Q: The target is the CRISPR type III-B/RAMP module-associated protein Cmr5 from Endozoicomonas, with this sequence: MSLKVKVRRKGEQPKNDPITMDMPRTIQQQRAKFSYEKVKEVVDLNNPDAAKRFKAYANSLPAMVQMNGLGQTLAFAKSKFDSKKPEGIAWQHLYDLISAWHQRDTGCYPKTDVLEGIMSQDMHVYRQAQAETQALMVWVKQFARAEIRVDEKEGGE

The starting design is a 67-residue minibinder: EDLIYKSMDRLAGYNAEELKEQAEYFKKQLEKNPGDEVARQELLNALFQYYARRGDYKSVGDFFESD

Predicted complex (target, then binder):
């Protein structure tokens, strides 16, 4: 083994990246990329009513979490799932992106649905999950505003 | 202080009957003082744990909207 055998070079190695990989992204860059991809999934549904509702709910969710708590807000969202209604589709997409974010290997509830994690795990993790949801939602709101246009004459969001 | 966290942690160990008793108690407190934020949070958390454990998200949605 040589001291600096480098098949390729990306400057100094990141601490937790022993193999060739993309340069590590900051957590904000990860939130932004994830949020953009999830908002694009909503746009790609080609369901303007569902997209409009998703934008409105993404805009409201941080206040709901602040006032009522993450678990209660997510349970409410889950109570609204309905694949036959735009609002039900929107709530399901919003819930699913939040749960998927937390289910990442580095997330608060790895490989576990967010509500199951909240009800079965340490409340230290719950505080972290609430704060992380708020941080993620900043990006989801921004991309929803940018990617989902609502005609003002329709009285949308 | 994080009222939401403390309430959830405290109620996590309660059984169904204890959760109902908590909900009734805080419902009465809230009726006496509708601005009692402690009572409101405790009531929401108790009902959440009671219904969510049973998978009854319809009931969660209903009381959430009536709040």
């Amino acid at each position: 083994m040589s001291l600096k055998v480098k098949v390729r070079r990306k400057g100094e190695q990141p601490k937790n990246d022993p193999i060739t990989m993309d340069m590590p992204r900051t957590i904000q860059q990860q939130r932004a990329k994830f949020s953009y991809e999830k908002v694009k999934e909503v746009v790609d549904l080609n369901n303007p009513d569902a997209a409009k509702r998703f934008k409105a709910y993404a805009n409201s969710l941080p206040a709901m979490v602040q006032m009522n708590g993450l678990g209660q807000t997510l349970a409410f969202a889950k109570s609204k799932f309905d694949s036959k209604k735009p609002e039900g589709i929107a709530w399901q997409h919003l819930y699913d992106l939040i749960s998927a974010w937390h289910q990442r290997d580095t997330g608060c509830y790895p490989k576990t649905d967010v509500l199951e994690g909240i009800m079965s795990q340490d409340m230290h993790v719950y505080r972290q999950a609430q704060a992380e949801t708020q941080a993620l939602m900043v990006w989801v709101k921004q991309f929803a505003r940018a990617e989902i246009r609502v005609d003002e004459k329709e009285g949308g969001e | 202080e994080d009222l939401i966290y403390k309430s959830m942690d405290r109620l996590a160990g309660y059984n169904a009957e204890e959760l109902k008793e908590q909900a009734e108690y805080f419902k009465k407190q809230l009726e006496k003082n509708p601005g009692d934020e402690v009572a409101r949070q405790e009531l929401l958390n108790a009902l959440f744990q009671y219904y969510a454990r049973r998978g009854d998200y319809k009931s969660v949605g209903d009381f959430f909207e009536s709040d």

Where do the two meet?

A: The site is mostly helical, formed by target residues between Met64 and Lys80 and between Leu115 and Gln130. The binder faces it with helices 1, 3 and 4. Structures and outcomes alike are computed rather than measured, with each effect drawn from a comparison of predicted complexes. Every variant is made from, and compared with, the best design so far, called the parent sequence.

Q: Estimate whether Y57K/F64Y improves, impairs, or maintains binding.

A: It likely impairs binding severely. In helix 4 of the parent, Tyr57 rests against the target's Ala75, Lys78, Ser79 and Leu115, while Phe64 lies against the target's Met64, Asn68, Gln72 and Phe76. The variant has no reliably predicted placement. A positive charge near Lys78 could be unfavorable, as could a hydroxyl added to a packed ring, but the two mutations cannot be judged separately.

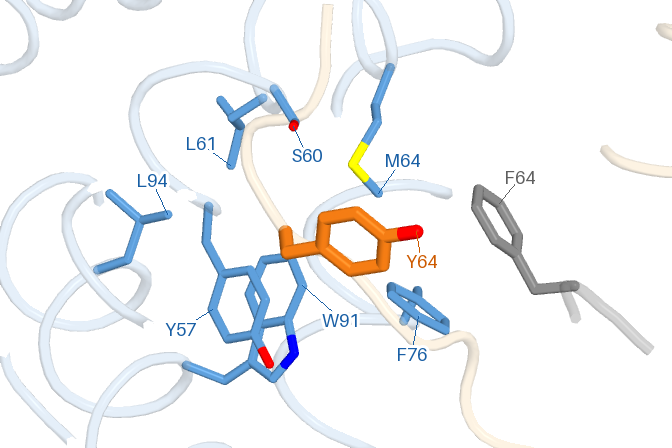
F64Y overlaid on the parent's pose near target Met64, Phe76 and Trp91, with the old side chain gray, the new one orange and target residues blue. These views use one predicted model apiece and draw its polar contacts as dashes; the text follows the consensus of the predictions, so the two can differ.

Q: True or false: F48R would boost the binder's affinity for the target.

A: False; predicted affinity falls sharply. Phe48, in binder helix 3, covers the target's Gly71, Gln72, Ala75 and Leu115. With arginine there, the binder's position becomes uncertain. This largely nonpolar patch probably offers little to compensate for burying a charge.

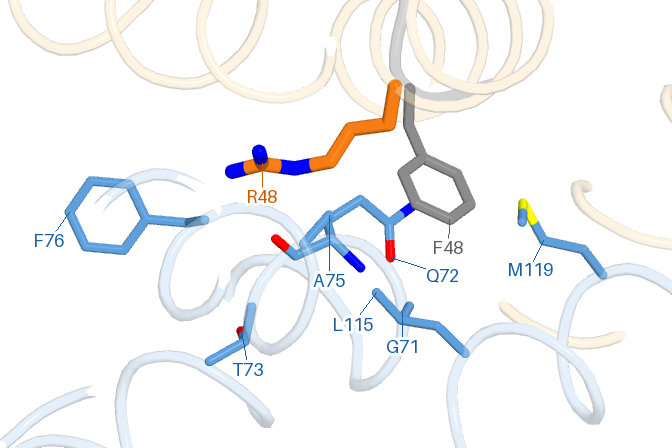
F48R superimposed on the parent's pose, with target Gly71, Gln72, Ala75 and Leu115.

Q: Is F48T deleterious to binding of the target?

A: Yes, it is predicted to be highly deleterious, and again no dependable complex emerges. Threonine is uncharged, so charge alone cannot explain both results at this position. The patch seems to need a broad hydrophobic side chain, which can lie close over the target's small Gly71 and Ala75.

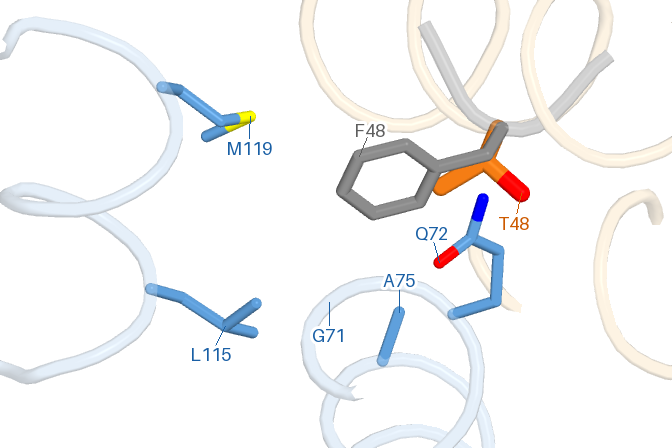
F48T placed on the parent's pose beside target Gly71, Ala75 and Leu115.

Q: Would you expect Q41H/Y57Q to improve, impair, or maintain binding?

A: I would expect it to impair binding greatly. Gln41 in binder helix 3 hydrogen-bonds to the backbone of target Met67, and binder Tyr57 provides the packing around target Ala75 and Leu115. The variant's pose is too uncertain to assign contacts. Both variants that replace Tyr57 fare badly, which casts suspicion on that change, though each carries a second mutation.

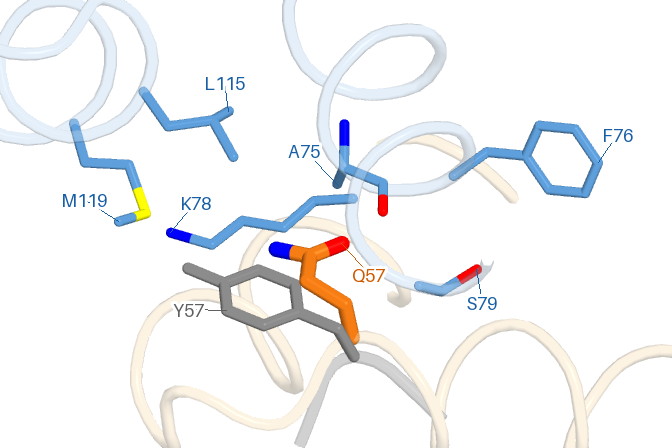
Y57Q overlaid on the parent's pose, with target Ala75, Lys78, Ser79 and Leu115.

Q: True or false: I4H would raise affinity.

A: True, modelled affinity rises substantially. Ile4, in binder helix 1, touches the target's loop residue Gly69. Histidine keeps that contact and also reaches target Tyr126, both packing against it and forming a hydrogen bond. A flat ring bearing polar nitrogens suits a tyrosine neighbor, which plausibly explains the gain. I4H joins the parent sequence.

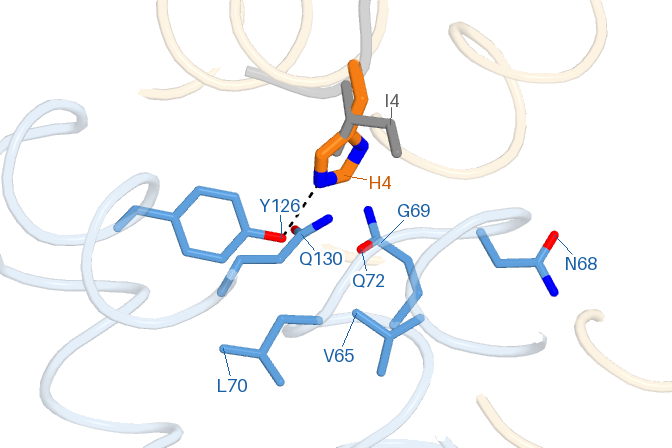
I4H with target Gly69 and Tyr126.

Q: Is V60K deleterious to binding?

A: Yes, strongly so in the prediction. Val60 in binder helix 4 sits against target Ala75, whereas the lysine variant finds no well-defined pose. A long, charged side chain is probably a poor partner for alanine's methyl group.

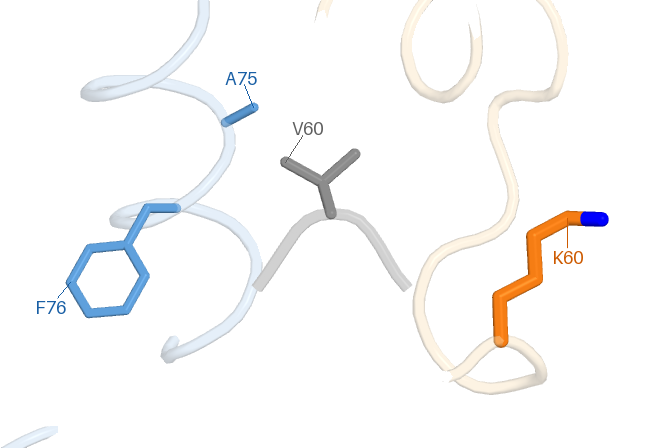
V60K superimposed on the parent's pose near target Ala75 and Phe76.

Q: Estimate whether Y57M improves, impairs, or maintains binding.

A: It likely impairs binding. Methionine touches the same target residues as tyrosine, namely Ala75, Lys78, Ser79 and Leu115, so the contacts alone do not explain the loss. Perhaps a rigid ring fills this space better than a flexible chain. The binder keeps Tyr57.

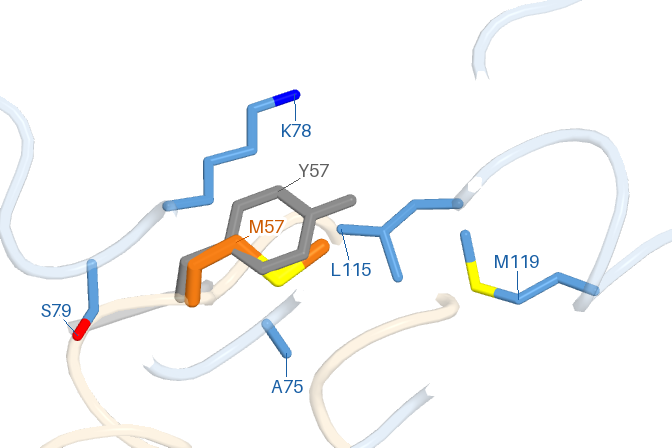
Y57M among target Ala75, Lys78, Ser79 and Leu115.

Q: True or false: N33D/Q41M would strengthen binding.

A: False; computed affinity stays about level. Binder position 33 lies in a loop and makes no stable target contact as either residue. In the current parent, Gln41 only grazes target Met67 and Asn68, and methionine has no lasting contact, so there seems little to lose. Neither mutation is kept.

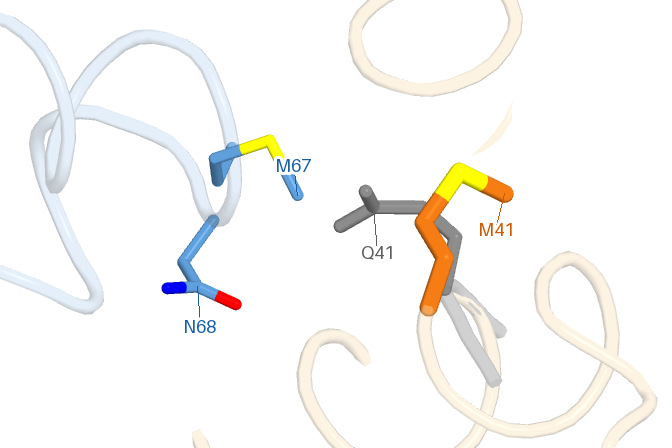
Q41M with target Met67 and Asn68.

Q: Is V60F deleterious to binding?

A: No; it is predicted to be highly advantageous. Where valine meets only target Ala75, phenylalanine reaches Gln72 as well. Set beside the lysine result, this suggests that there is room for a larger side chain, provided it is hydrophobic. The parent sequence now carries I4H/V60F.

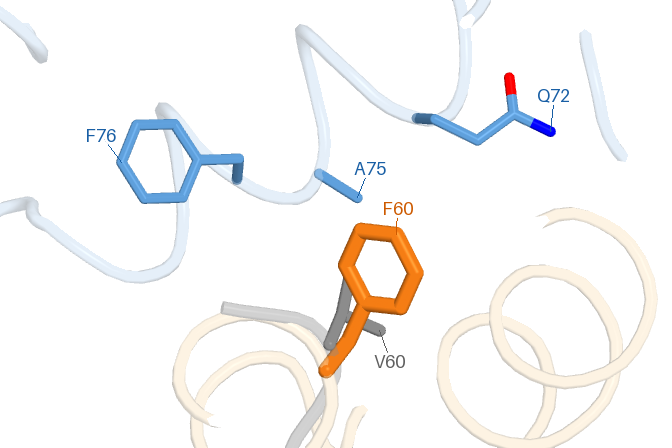
V60F beside target Gln72, Ala75 and Phe76.

Q: Does L44E seem likely to improve, impair, or maintain binding?

A: It is predicted to impair binding severely. Leu44 in binder helix 3 nestles against target Asn68 and Gln72, which glutamate hardly reaches. Packing is also lost elsewhere: binder Tyr5, Met8 and Phe64 part from target Gln130, Tyr126 and Met64, respectively. Although leucine's neighbors are polar, a charge that favors water apparently fits poorly here and unsettles the wider interface.

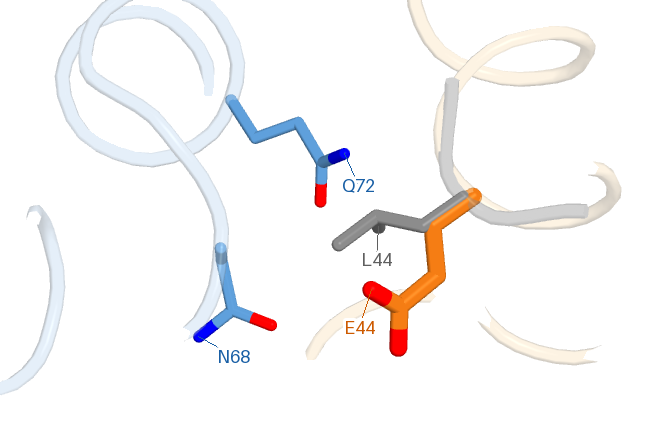
L44E with target Asn68 and Gln72.

Q: True or false: Q49F/D67Q would boost affinity.

A: True, predicted affinity goes up. Neither original residue has a stable target contact. Phe49 in binder helix 3 now brushes target Met119, and Gln67 at the binder's C-terminus hydrogen-bonds to target Asn68. Either or both could account for the gain, and both enter the parent sequence.

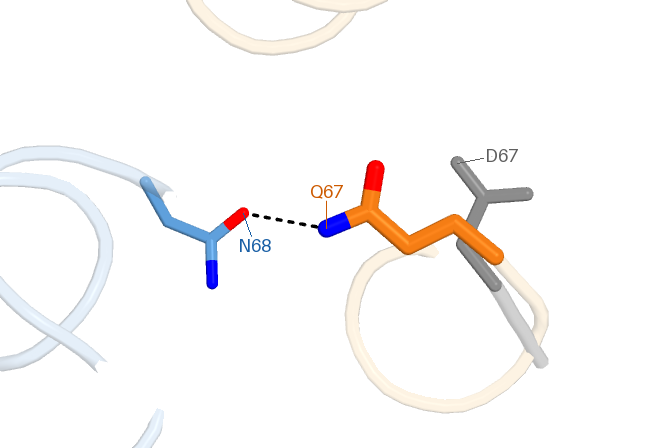
D67Q with target Asn68.

Q: Is R40G deleterious to binding?

A: No, it is computed to be roughly neutral. Arg40 in binder helix 3 hydrogen-bonds to target Asn68 and to the backbone of target Met67. Glycine makes neither bond, and the one from binder Gln67 to Asn68 disappears too. The contacts would suggest a loss, but exposed hydrogen bonds may add little when water can replace them. The parent sequence is unchanged.

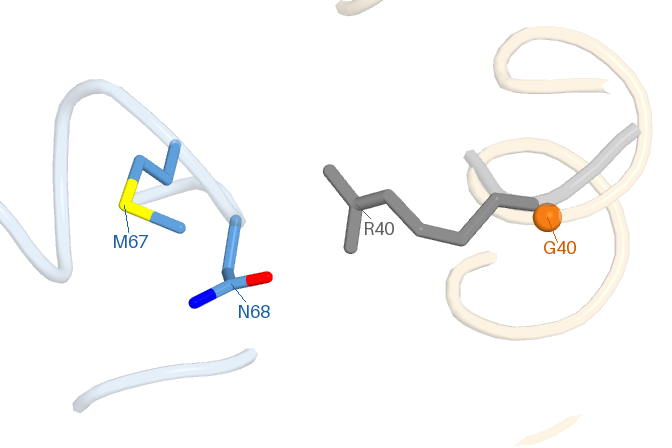
R40G near target Met67 and Asn68.

Q: Estimate whether F60K improves, impairs, or maintains binding.

A: It likely impairs binding greatly. Lysine gives up the ring's packing against target Gln72 and Ala75 and finds no steady partner. Nearby, binder Leu44 loses target Gln72, and binder Phe64 loses target Met64 and Asn68. New contacts link binder Met8, Gln41 and Arg53 to the target's Met123, Met67 backbone and Met119, respectively, but evidently do not compensate. As with V60K, the result points to a need for nonpolar packing here.

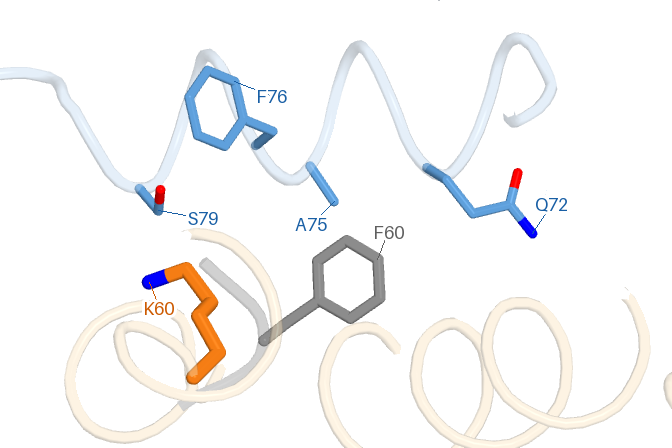
F60K with target Gln72, Ala75, Phe76 and Ser79.

Q: True or false: Y5E would increase affinity.

A: False; modelled affinity is about the same. Tyr5 in binder helix 1 lies along target Tyr126, Arg127 and Gln130. Glutamate still rests against Arg127, forms a salt bridge with it and hydrogen-bonds to Gln130, while binder Ala12 gains contact with target Met123. Polar interactions appear to substitute evenly for aromatic packing, and the parent keeps Tyr5.

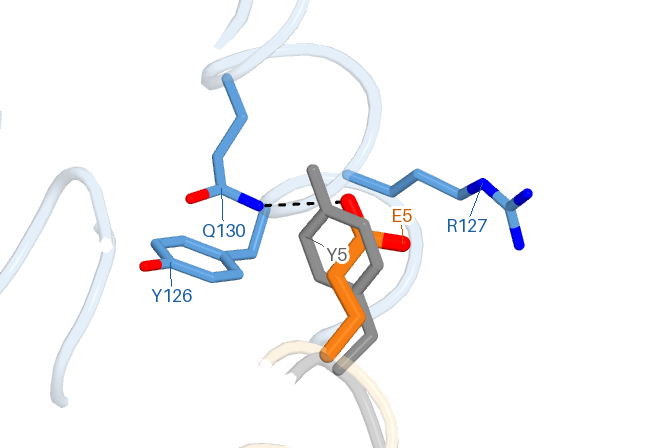
Y5E beside target Tyr126, Arg127 and Gln130.

Q: Is F49I deleterious to binding?

A: No, the prediction is essentially neutral. Isoleucine, like phenylalanine, only skims target Met119, so an aromatic ring seems unnecessary here. This does not settle which half of Q49F/D67Q matters, since both side chains are hydrophobic. Phe49 stays.

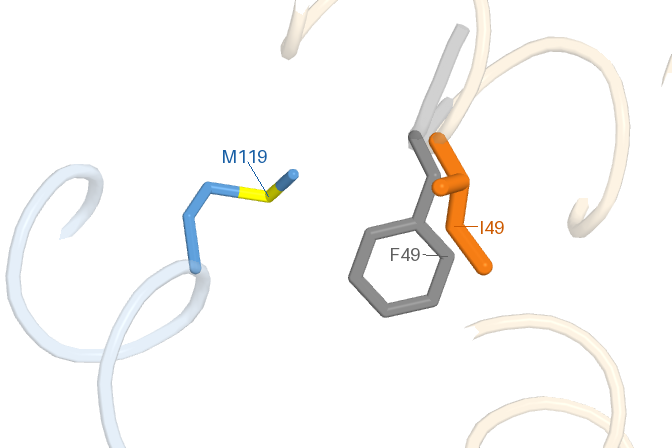
F49I with target Met119.

Q: Estimate whether D9K improves, impairs, or maintains binding.

A: It likely maintains binding. Either side chain at this helix 1 position leans on target Met123, an uncharged partner that presumably cares little about the reversal of charge. Binder Tyr5 shifts from target Tyr126 and Gln130 to Met123, which binder Ala12 now touches too. The mutation is not carried forward.

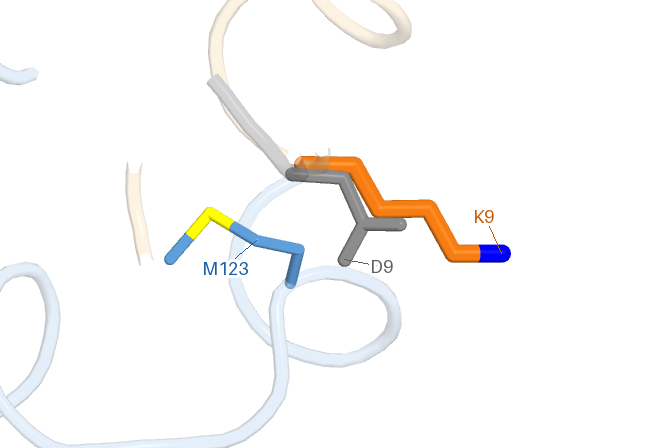
D9K with target Met123.

Q: Which design comes out best overall?

A: The one carrying I4H/Q49F/V60F/D67Q, which has a confidently modelled interface and is predicted to bind far better than the starting design. Its sequence is: EDLHYKSMDRLAGYNAEELKEQAEYFKKQLEKNPGDEVARQELLNALFFYYARRGDYKSFGDFFESQ

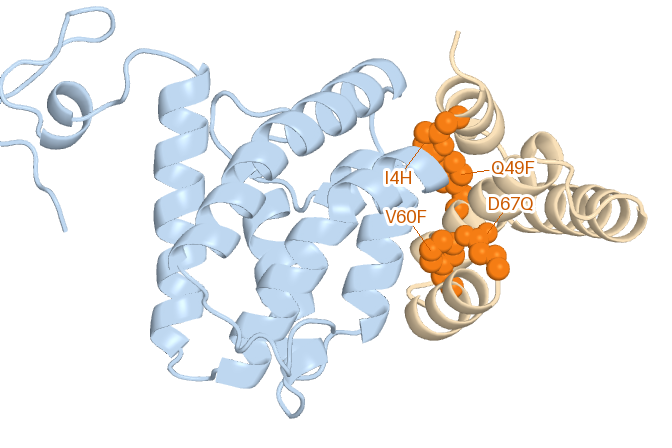
The whole final complex, with the target pale blue, the binder pale orange and the side chains that differ from the start as orange spheres.

Q: What does this target want from a binder?

A: The predictions favor a hydrophobic, largely aromatic face against the target helix bearing Gly71, Gln72, Ala75 and Phe76. On the binder, that means phenylalanine at positions 48 and 60, leucine at 44, and tyrosine in preference to methionine at 57. Phe64 belongs to the same cluster, though it is never changed alone. In helix 1, they favor histidine at position 4, where a polar ring can both pack against target Tyr126 and hydrogen-bond to it.

The pairing of binder Phe49 and Gln67 is also favored, with isoleucine serving about equally at 49. Binder positions 5, 9, 40 and 41 each tolerate a quite different side chain, even at the cost of hydrogen bonds in the case of 40. The changes to avoid are those that put charge into the packed face, such as glutamate at 44, arginine at 48 or lysine at 60, or that trade the ring at 48 for a small polar side chain.